Engineering a Nanobody Against a Bacillaceae Phosphoesterase

An aspartate, set in a loop just ahead of two strand leucines, marks the middle of the site considered here on a phosphoesterase from Bacillaceae. The binder is a 121-residue nanobody (VHH). All structures are computational predictions, and every outcome is calculated from the modelled interface rather than measured.

Target sequence: MRVIVVSDTHLPKGRRVLPEKLIRDIQTCQLVIHCGDFHTIETFERMKLYADLLAVYGNVDDSQIVEVLSFKEIVELEGVKVGVTHGHGKGKTTLKRVMDLFTNQDVDLVLFGHSHIPFHEKINGKTYFNPGSPTDKRREKYFSYGILTIQDNLFTIRHEWIEE

Starting nanobody: QVQLQESGGGLVQAGGSLRLSCAASRSLFGVYAMNWYRQPPGMQRELVATISSRGSTDYADSVKGRFTISRDRARNTVYLQMNSLKPEDTGVYYCNAKAYRRVNAPDNDYWGQGTQVTVSS

A model of the two together, with the target as the first chain:
Amino acid sequence: MRVIVVSDTHLPKGRRVLPEKLIRDIQTCQLVIHCGDFHTIETFERMKLYADLLAVYGNVDDSQIVEVLSFKEIVELEGVKVGVTHGHGKGKTTLKRVMDLFTNQDVDLVLFGHSHIPFHEKINGKTYFNPGSPTDKRREKYFSYGILTIQDNLFTIRHEWIEE
Amino acid sequence: QVQLQESGGGLVQAGGSLRLSCAASRSLFGVYAMNWYRQPPGMQRELVATISSRGSTDYADSVKGRFTISRDRARNTVYLQMNSLKPEDTGVYYCNAKAYRRVNAPDNDYWGQGTQVTVSS
């Protein structure tokens, strides 16, 4: 099972568009997981035309998105338990807020966003992964998204880097 | 709120055709397969056809070659084309959507209200 992990797309802010590399990966994957910050319901609906979509809302998502999505999801994908949240909130760092949500949950992999900072570490038996942003890298060297492969209760996950 | 809405059922003579439609709500997401089930009079509900997110299709043996499932992603609609209808095809036809399973929750299946198909001999 091949899953594209994306976050913080913020479309249609300015003239931003999804990179062609990401679009090709989305069109060939089984699932897209979006960790929040689509911006508008129209962008959410448009992404559903390309692939099956699992998503959570982020802090800049409009009210129509918040009405149809959850703050947090836990799903089972081919035996792998995956937690998804955006990571916004009050106090602490993004990572600390995300860890507070999932430390006591039965999950193998935690996907989050919000910071726009690529992150990949295993902490206390759980893998934490932030795909970065494919459209808004802030101070990061590259735009990015994630590629998740799941087979027989095992997974691998990596960043895909987009050079300007 | 209605998540799935079937239409296109009715009365038809044996050998005839019908096309069923199932419109999905915008609020329905995380779906990896769409299905048609039917419930014949006095019998249990049975799977008729399935279409995966990638467009792969599968059919019950009793309908292979006669029924075709298809999908229009832009309209959030799934169709069942039923040709060469037989009296044993009579029943209530239900649209079903399967979503990715939540941990420690019941299956996230969505069901329509059903549409009646009656095939007279």

Numbering is sequential along each chain, not by an antibody scheme. The aspartate is target D52, which meets S53 of the nanobody's CDR2 and R73 of its framework. CDR1 reaches a helix bearing target F44 and K48, while CDR3 runs beside the target strand from E73 to L77. Each trial mutates the best design so far, called the incumbent.

Trial 1. V103S, in CDR3, scores below the incumbent. The valine rests against target I74, and their backbones share a hydrogen bond. With serine, the nanobody cannot be placed reliably. Losing the valine's nonpolar surface may matter in this starting sequence, but no dependable model shows it. Valine stays.

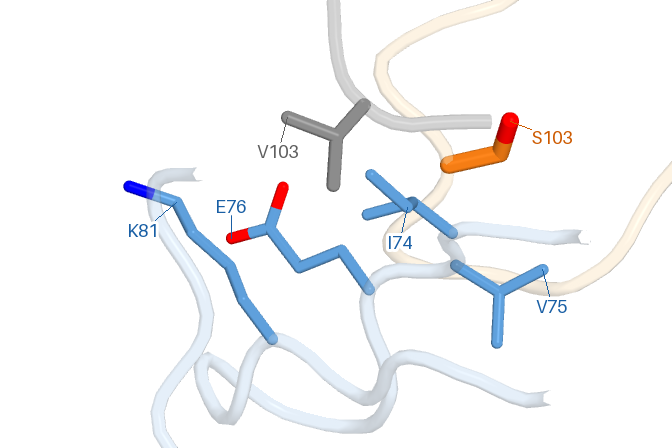
Binder V103S, overlaid on the earlier design's pose near target I74, V75, E76 and K81, with the old side chain gray, the new one orange and target residues blue. Each close-up shows one of several predicted models, with close polar atoms joined by dashes; the text counts only contacts that most of the models share.

Trial 2. Y32R, in CDR1, scores far above the incumbent and is carried forward. The tyrosine only grazes target D52, and the arginine has no consistent partner, although binder S53 gains contact with target Q30. These contacts do not explain so large a gain. Added positive charge near the acidic D52 is one possible cause.

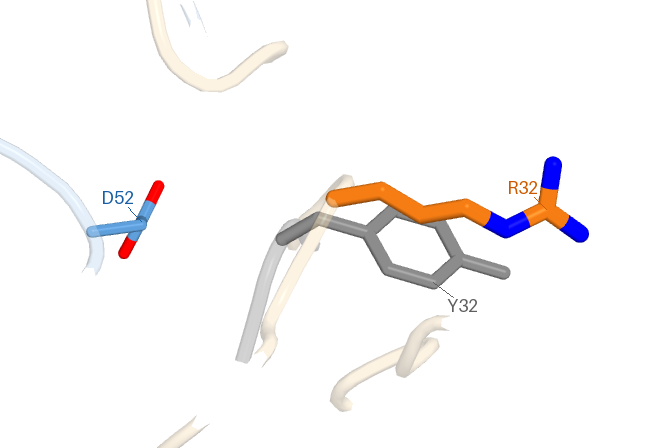
Binder Y32R beside target D52.

Trial 3. S53D, in CDR2, falls far below the incumbent. The serine fits against target Q30 and hydrogen-bonds to both its backbone and target D52. With aspartate, no trustworthy complex emerges. A carboxylate here would face another carboxylate, so repulsion is a likely cause. Serine is retained.

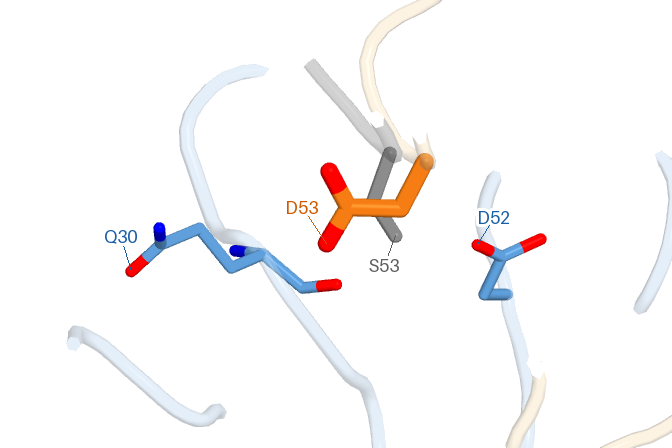
Binder S53D with target Q30 and D52.

Trial 4. R54H, also in CDR2, scores below the incumbent and is dropped. The arginine stretches along target T28, C29 and Q30, hydrogen-bonding to the T28 backbone. Histidine reaches only C29 and Q30 and bonds to the Q30 backbone instead, while binder S53 loses its contacts with Q30. The shorter side chain appears to cover less of this surface and to displace its neighbor.

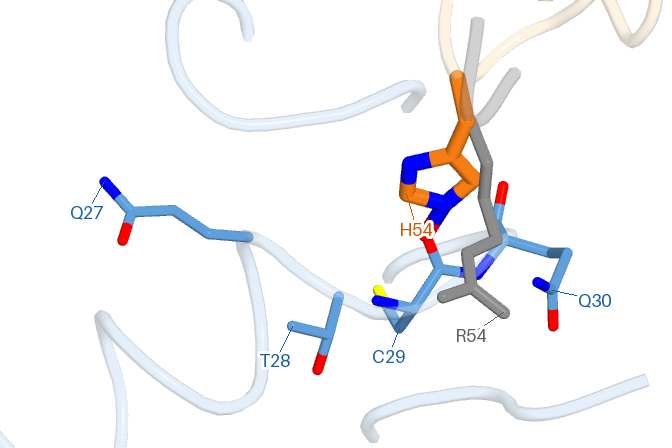
Binder R54H with target Q27, T28, C29 and Q30.

Trial 5. With V31Q, in CDR1, the design scores far below the incumbent. The valine makes only glancing contact with target D52, yet glutamine leaves the nanobody's placement uncertain. So slight a contact cannot account for the result; perhaps the compact valine helps shape the loop. It is kept.

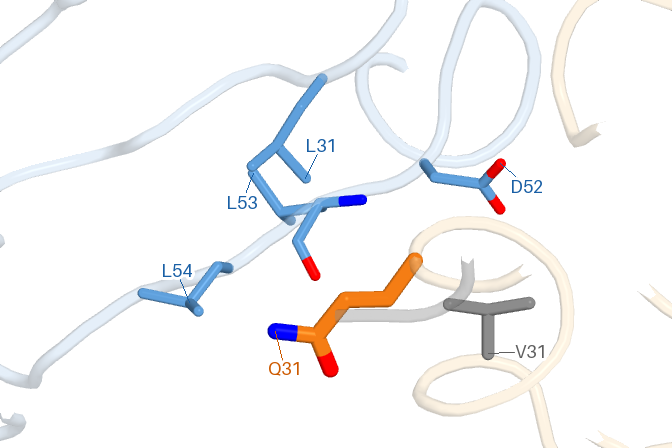
Binder V31Q, overlaid on the earlier design's pose near target L31, D52, L53 and L54.

Trial 6. R102K, in CDR3, scores below the incumbent. Here the arginine merely brushes target L54, E73, I74 and V75, whereas lysine forms a salt bridge with E73. Binder V103 gains contact with target V75, but binder S53 trades its hydrogen bond to target D52 for simple contact. That distant loss may offset the bridge, though the contacts give no clear explanation. Arginine remains.

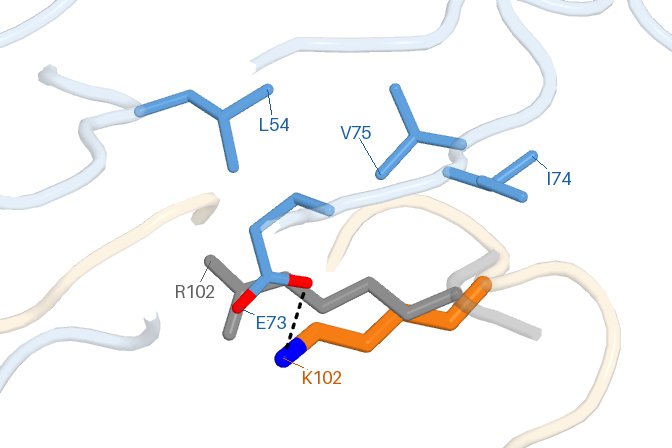
Binder R102K with target L54, E73, I74 and V75.

Trial 7. V103S, now made in the presence of Y32R, scores above the incumbent and is adopted. Serine preserves the valine's contact and backbone pairing with target I74 and adds another hydrogen bond to that residue's backbone. Binder N104 gains contact with target E73, and binder V31 and S53 settle against target D52, although S53 loses its hydrogen bond there. Only Y32R distinguishes this variant from that of trial 1, so the hydroxyl may help only when the rest of the nanobody is well seated.

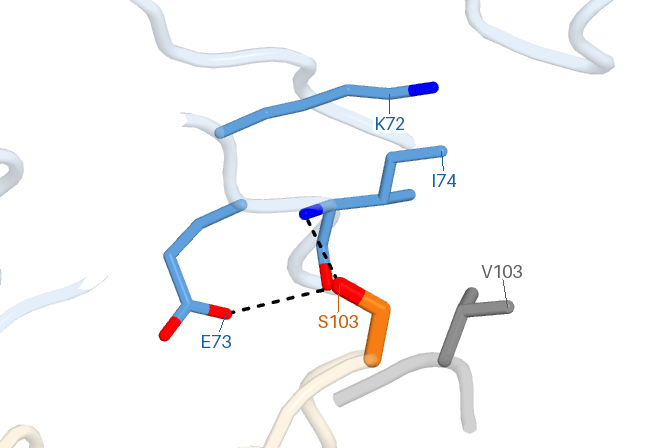
Binder V103S with target K72, E73 and I74.

Trial 8. F29D, in CDR1, scores far below the incumbent and is discarded. The phenylalanine nestles against target F44 and L69, whereas the aspartate variant has no dependable binding geometry. The mutation removes a large nonpolar surface and offers a charge to a hydrophobic patch, which probably costs the loop an anchor.

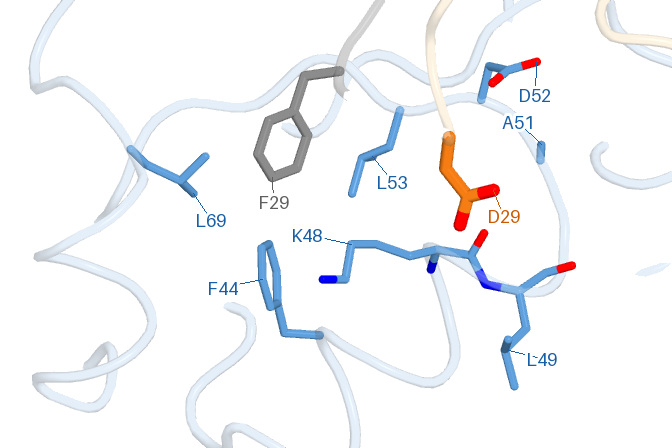
Binder F29D, overlaid on the earlier design's pose near target F44, K48, D52, L53 and L69.

Trial 9. F29Y comes in below the incumbent. Tyrosine still meets target F44 and L69, adds L53 and L54, and hydrogen-bonds to the A55 backbone. Binder S27, R73 and Y100 also gain hydrogen bonds. However, binder G30 loses its backbone pairing with target L53, and binder V31 leaves target D52. Accommodating the hydroxyl seems to pull CDR1 out of register, at a cost the new contacts do not repay. Phenylalanine stays.

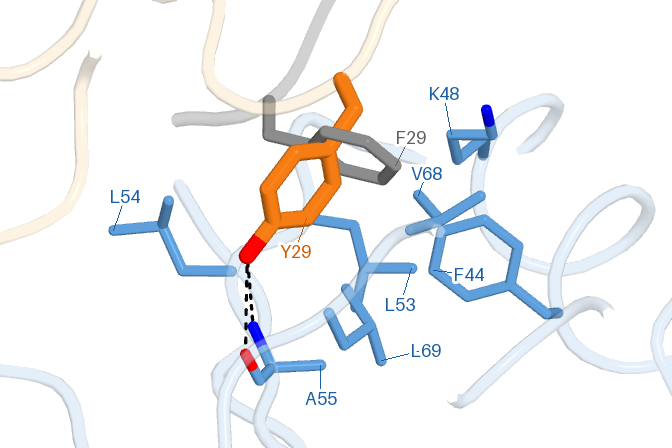
Binder F29Y with target F44, L53, L54, A55 and L69.

Trial 10. S103Y scores about level with the incumbent, so serine is retained. Tyrosine keeps the backbone pairing and contact with target I74 and reaches target K81, but gives up the serine's extra hydrogen bond. Elsewhere, gains such as a salt bridge from binder R26 to target E45 accompany losses at binder S27, V31 and N104. The changes appear to cancel, and there is evidently room for a large side chain.

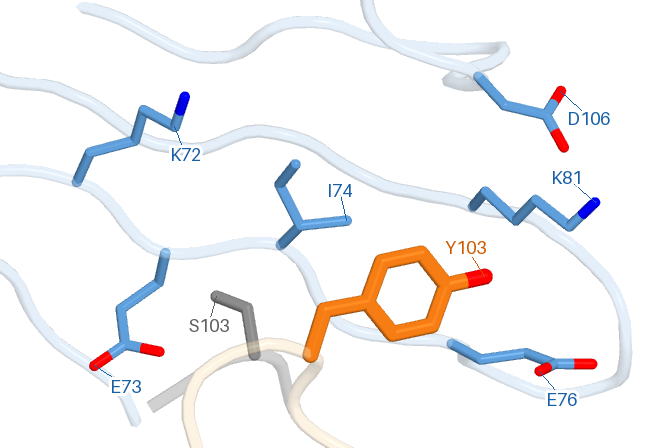
Binder S103Y with target K72, E73, I74, E76 and K81.

Trial 11. R102Y lands far below the incumbent and is not kept. In this incumbent, the arginine forms a salt bridge with target E73 and lies against target V75. With tyrosine, the prediction yields no convincing complex. A rigid, neutral ring presumably cannot replace a flexible cation beside the glutamate.

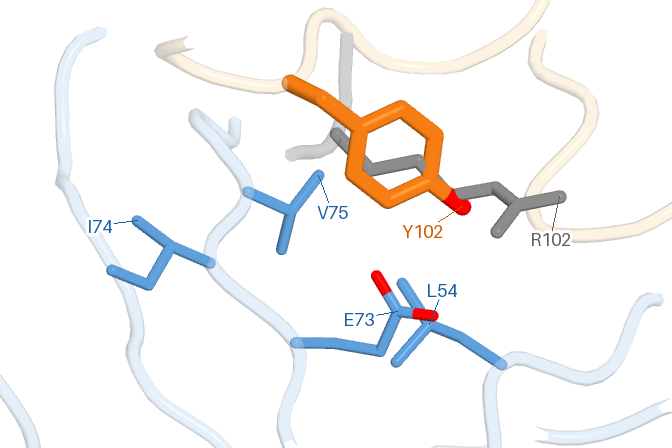
Binder R102Y with target L54, E73, I74 and V75.

Trial 12. S27Y, in CDR1, scores above the incumbent and replaces it. The serine touches and hydrogen-bonds to target K48. Tyrosine gives up that bond but keeps the contact, extends to target L53, and hydrogen-bonds to the L53 backbone. Its length and polar tip probably let it tie the target's helix and strand to the same loop.

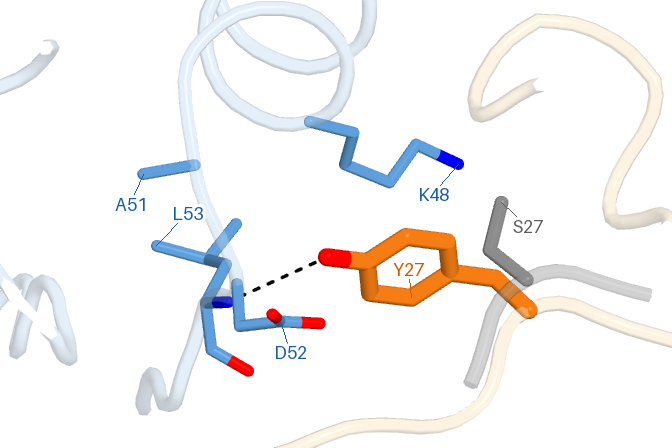
Binder S27Y with target K48, A51, D52 and L53.

Trial 13. R102H scores below the incumbent. Histidine keeps contact with target V75 and adds L54, but the salt bridge to target E73 becomes a hydrogen bond. Binder S103 gains a bond to E73 while losing its packing against target I74, and binder N104 loses its bond to the target K72 backbone. A shorter, mostly neutral side chain seems to support this stretch less well, and arginine stays.

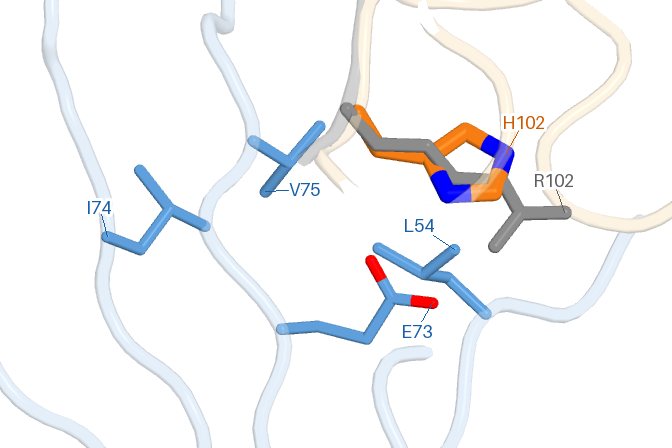
Binder R102H with target L54, E73, I74 and V75.

Trial 14. Y100D, in CDR3, puts the design far below the incumbent. The tyrosine covers a nonpolar cluster of target M1, L31 and L77; with aspartate, the binding mode is unresolved. As at binder position 29, a small charged group is probably a poor match for hydrophobic neighbors. The mutation is dropped.

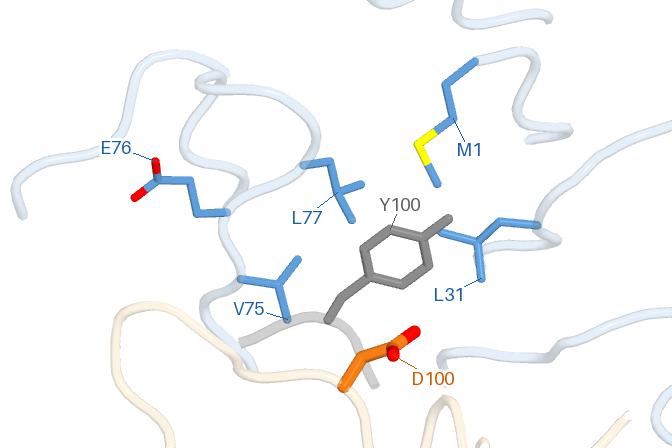
Binder Y100D with target M1, L31, V75, E76 and L77.

Trial 15. Y100F scores roughly even with the incumbent, which keeps its tyrosine. Phenylalanine meets the same target residues, M1, L31 and L77. Together with trial 14, this suggests that the ring does the work and the hydroxyl is dispensable.

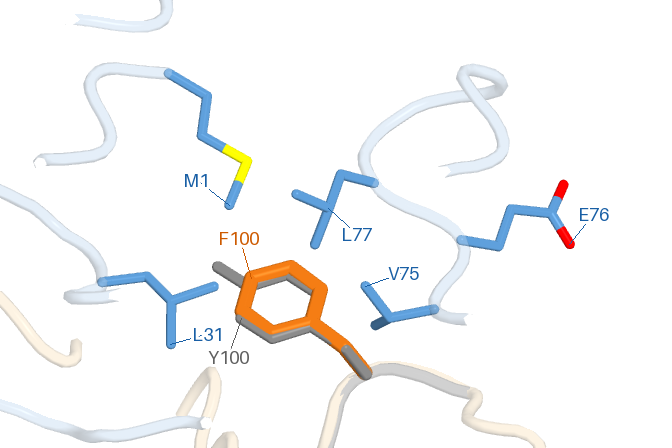
Binder Y100F with target M1, L31, V75, E76 and L77.

Trial 16. R102K, made in the present incumbent, scores below it and is set aside. Lysine maintains the salt bridge with target E73 but loses the arginine's contact with target V75. Binder S103 loses its extra bond to the target I74 backbone, and binder N104 its bonds to target S70 and the K72 backbone. Charge alone thus seems insufficient; arginine's reach and flat guanidinium group may help position the loop.

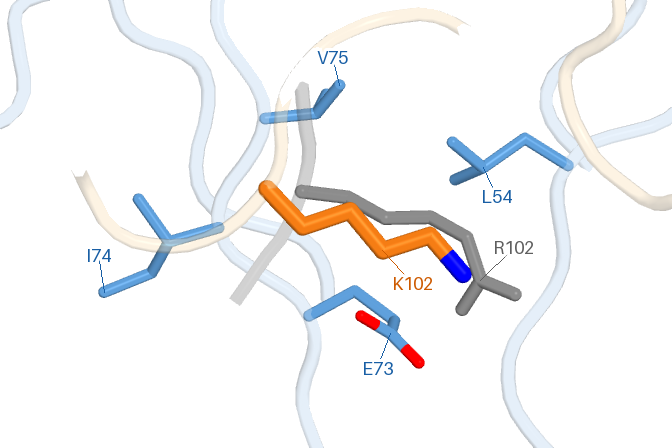
Binder R102K with target L54, E73, I74 and V75.

Trial 17. Y27W scores below the incumbent, and tyrosine stays. Tryptophan still leans on target K48 but loses both the contact and the hydrogen bond with target L53, and binder F29 loses touch with L53 too. Aromatic bulk apparently cannot substitute for the tyrosine's shape and hydroxyl.

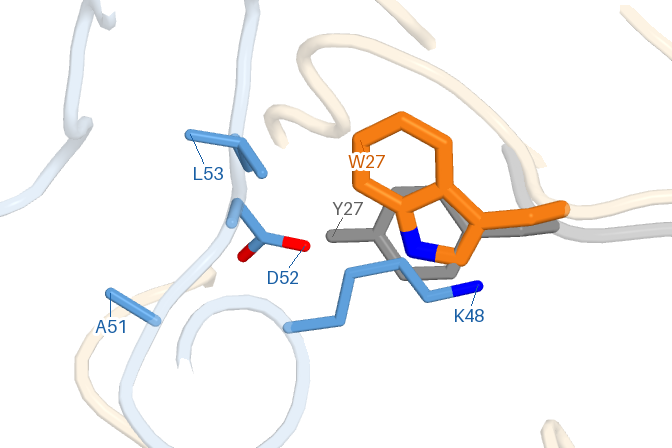
Binder Y27W with target K48, A51, D52 and L53.

The best design overall is S27Y+Y32R+V103S, which scores far above the starting nanobody and has a confidently predicted interface.

Final nanobody: QVQLQESGGGLVQAGGSLRLSCAASRYLFGVRAMNWYRQPPGMQRELVATISSRGSTDYADSVKGRFTISRDRARNTVYLQMNSLKPEDTGVYYCNAKAYRRSNAPDNDYWGQGTQVTVSS

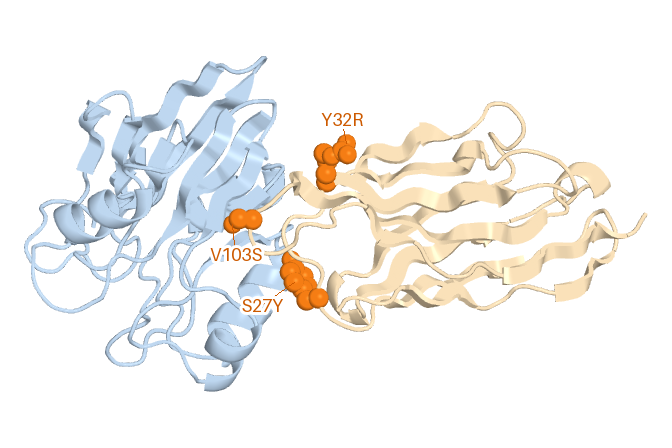
The final complex, with the target pale blue, the binder pale orange and the side chains that differ from the start as orange spheres.

The predictions favor a binder with two aromatic anchors: phenylalanine at 29 against target F44, L53 and L69, and tyrosine or phenylalanine at 100 against target M1, L31 and L77. Backbone pairing accompanies them, from binder G30 to target L53 and from binder R101 and S103 to target E76 and I74. Tyrosine at binder 27 is preferred for spanning target K48 and L53. Binder 103 suits serine or tyrosine, with serine's advantage over valine seen only alongside Y32R.

Around target D52, the predictions favor small side chains at binder 31 and 53 and arginine at 32, although the latter's role is unexplained. Framework R71 and R73 of the binder form salt bridges to D52 in the final model but are not varied. Arginine is also preferred at binder 54, along target C29 and Q30, and at binder 102, against target E73 and V75. The changes most expected to weaken binding are aspartate at binder 29, 53 or 100, glutamine at 31 and tyrosine at 102. Even the conservative F29Y and R102K are disfavored, so new contacts should be weighed against the hydrogen bonds lost elsewhere.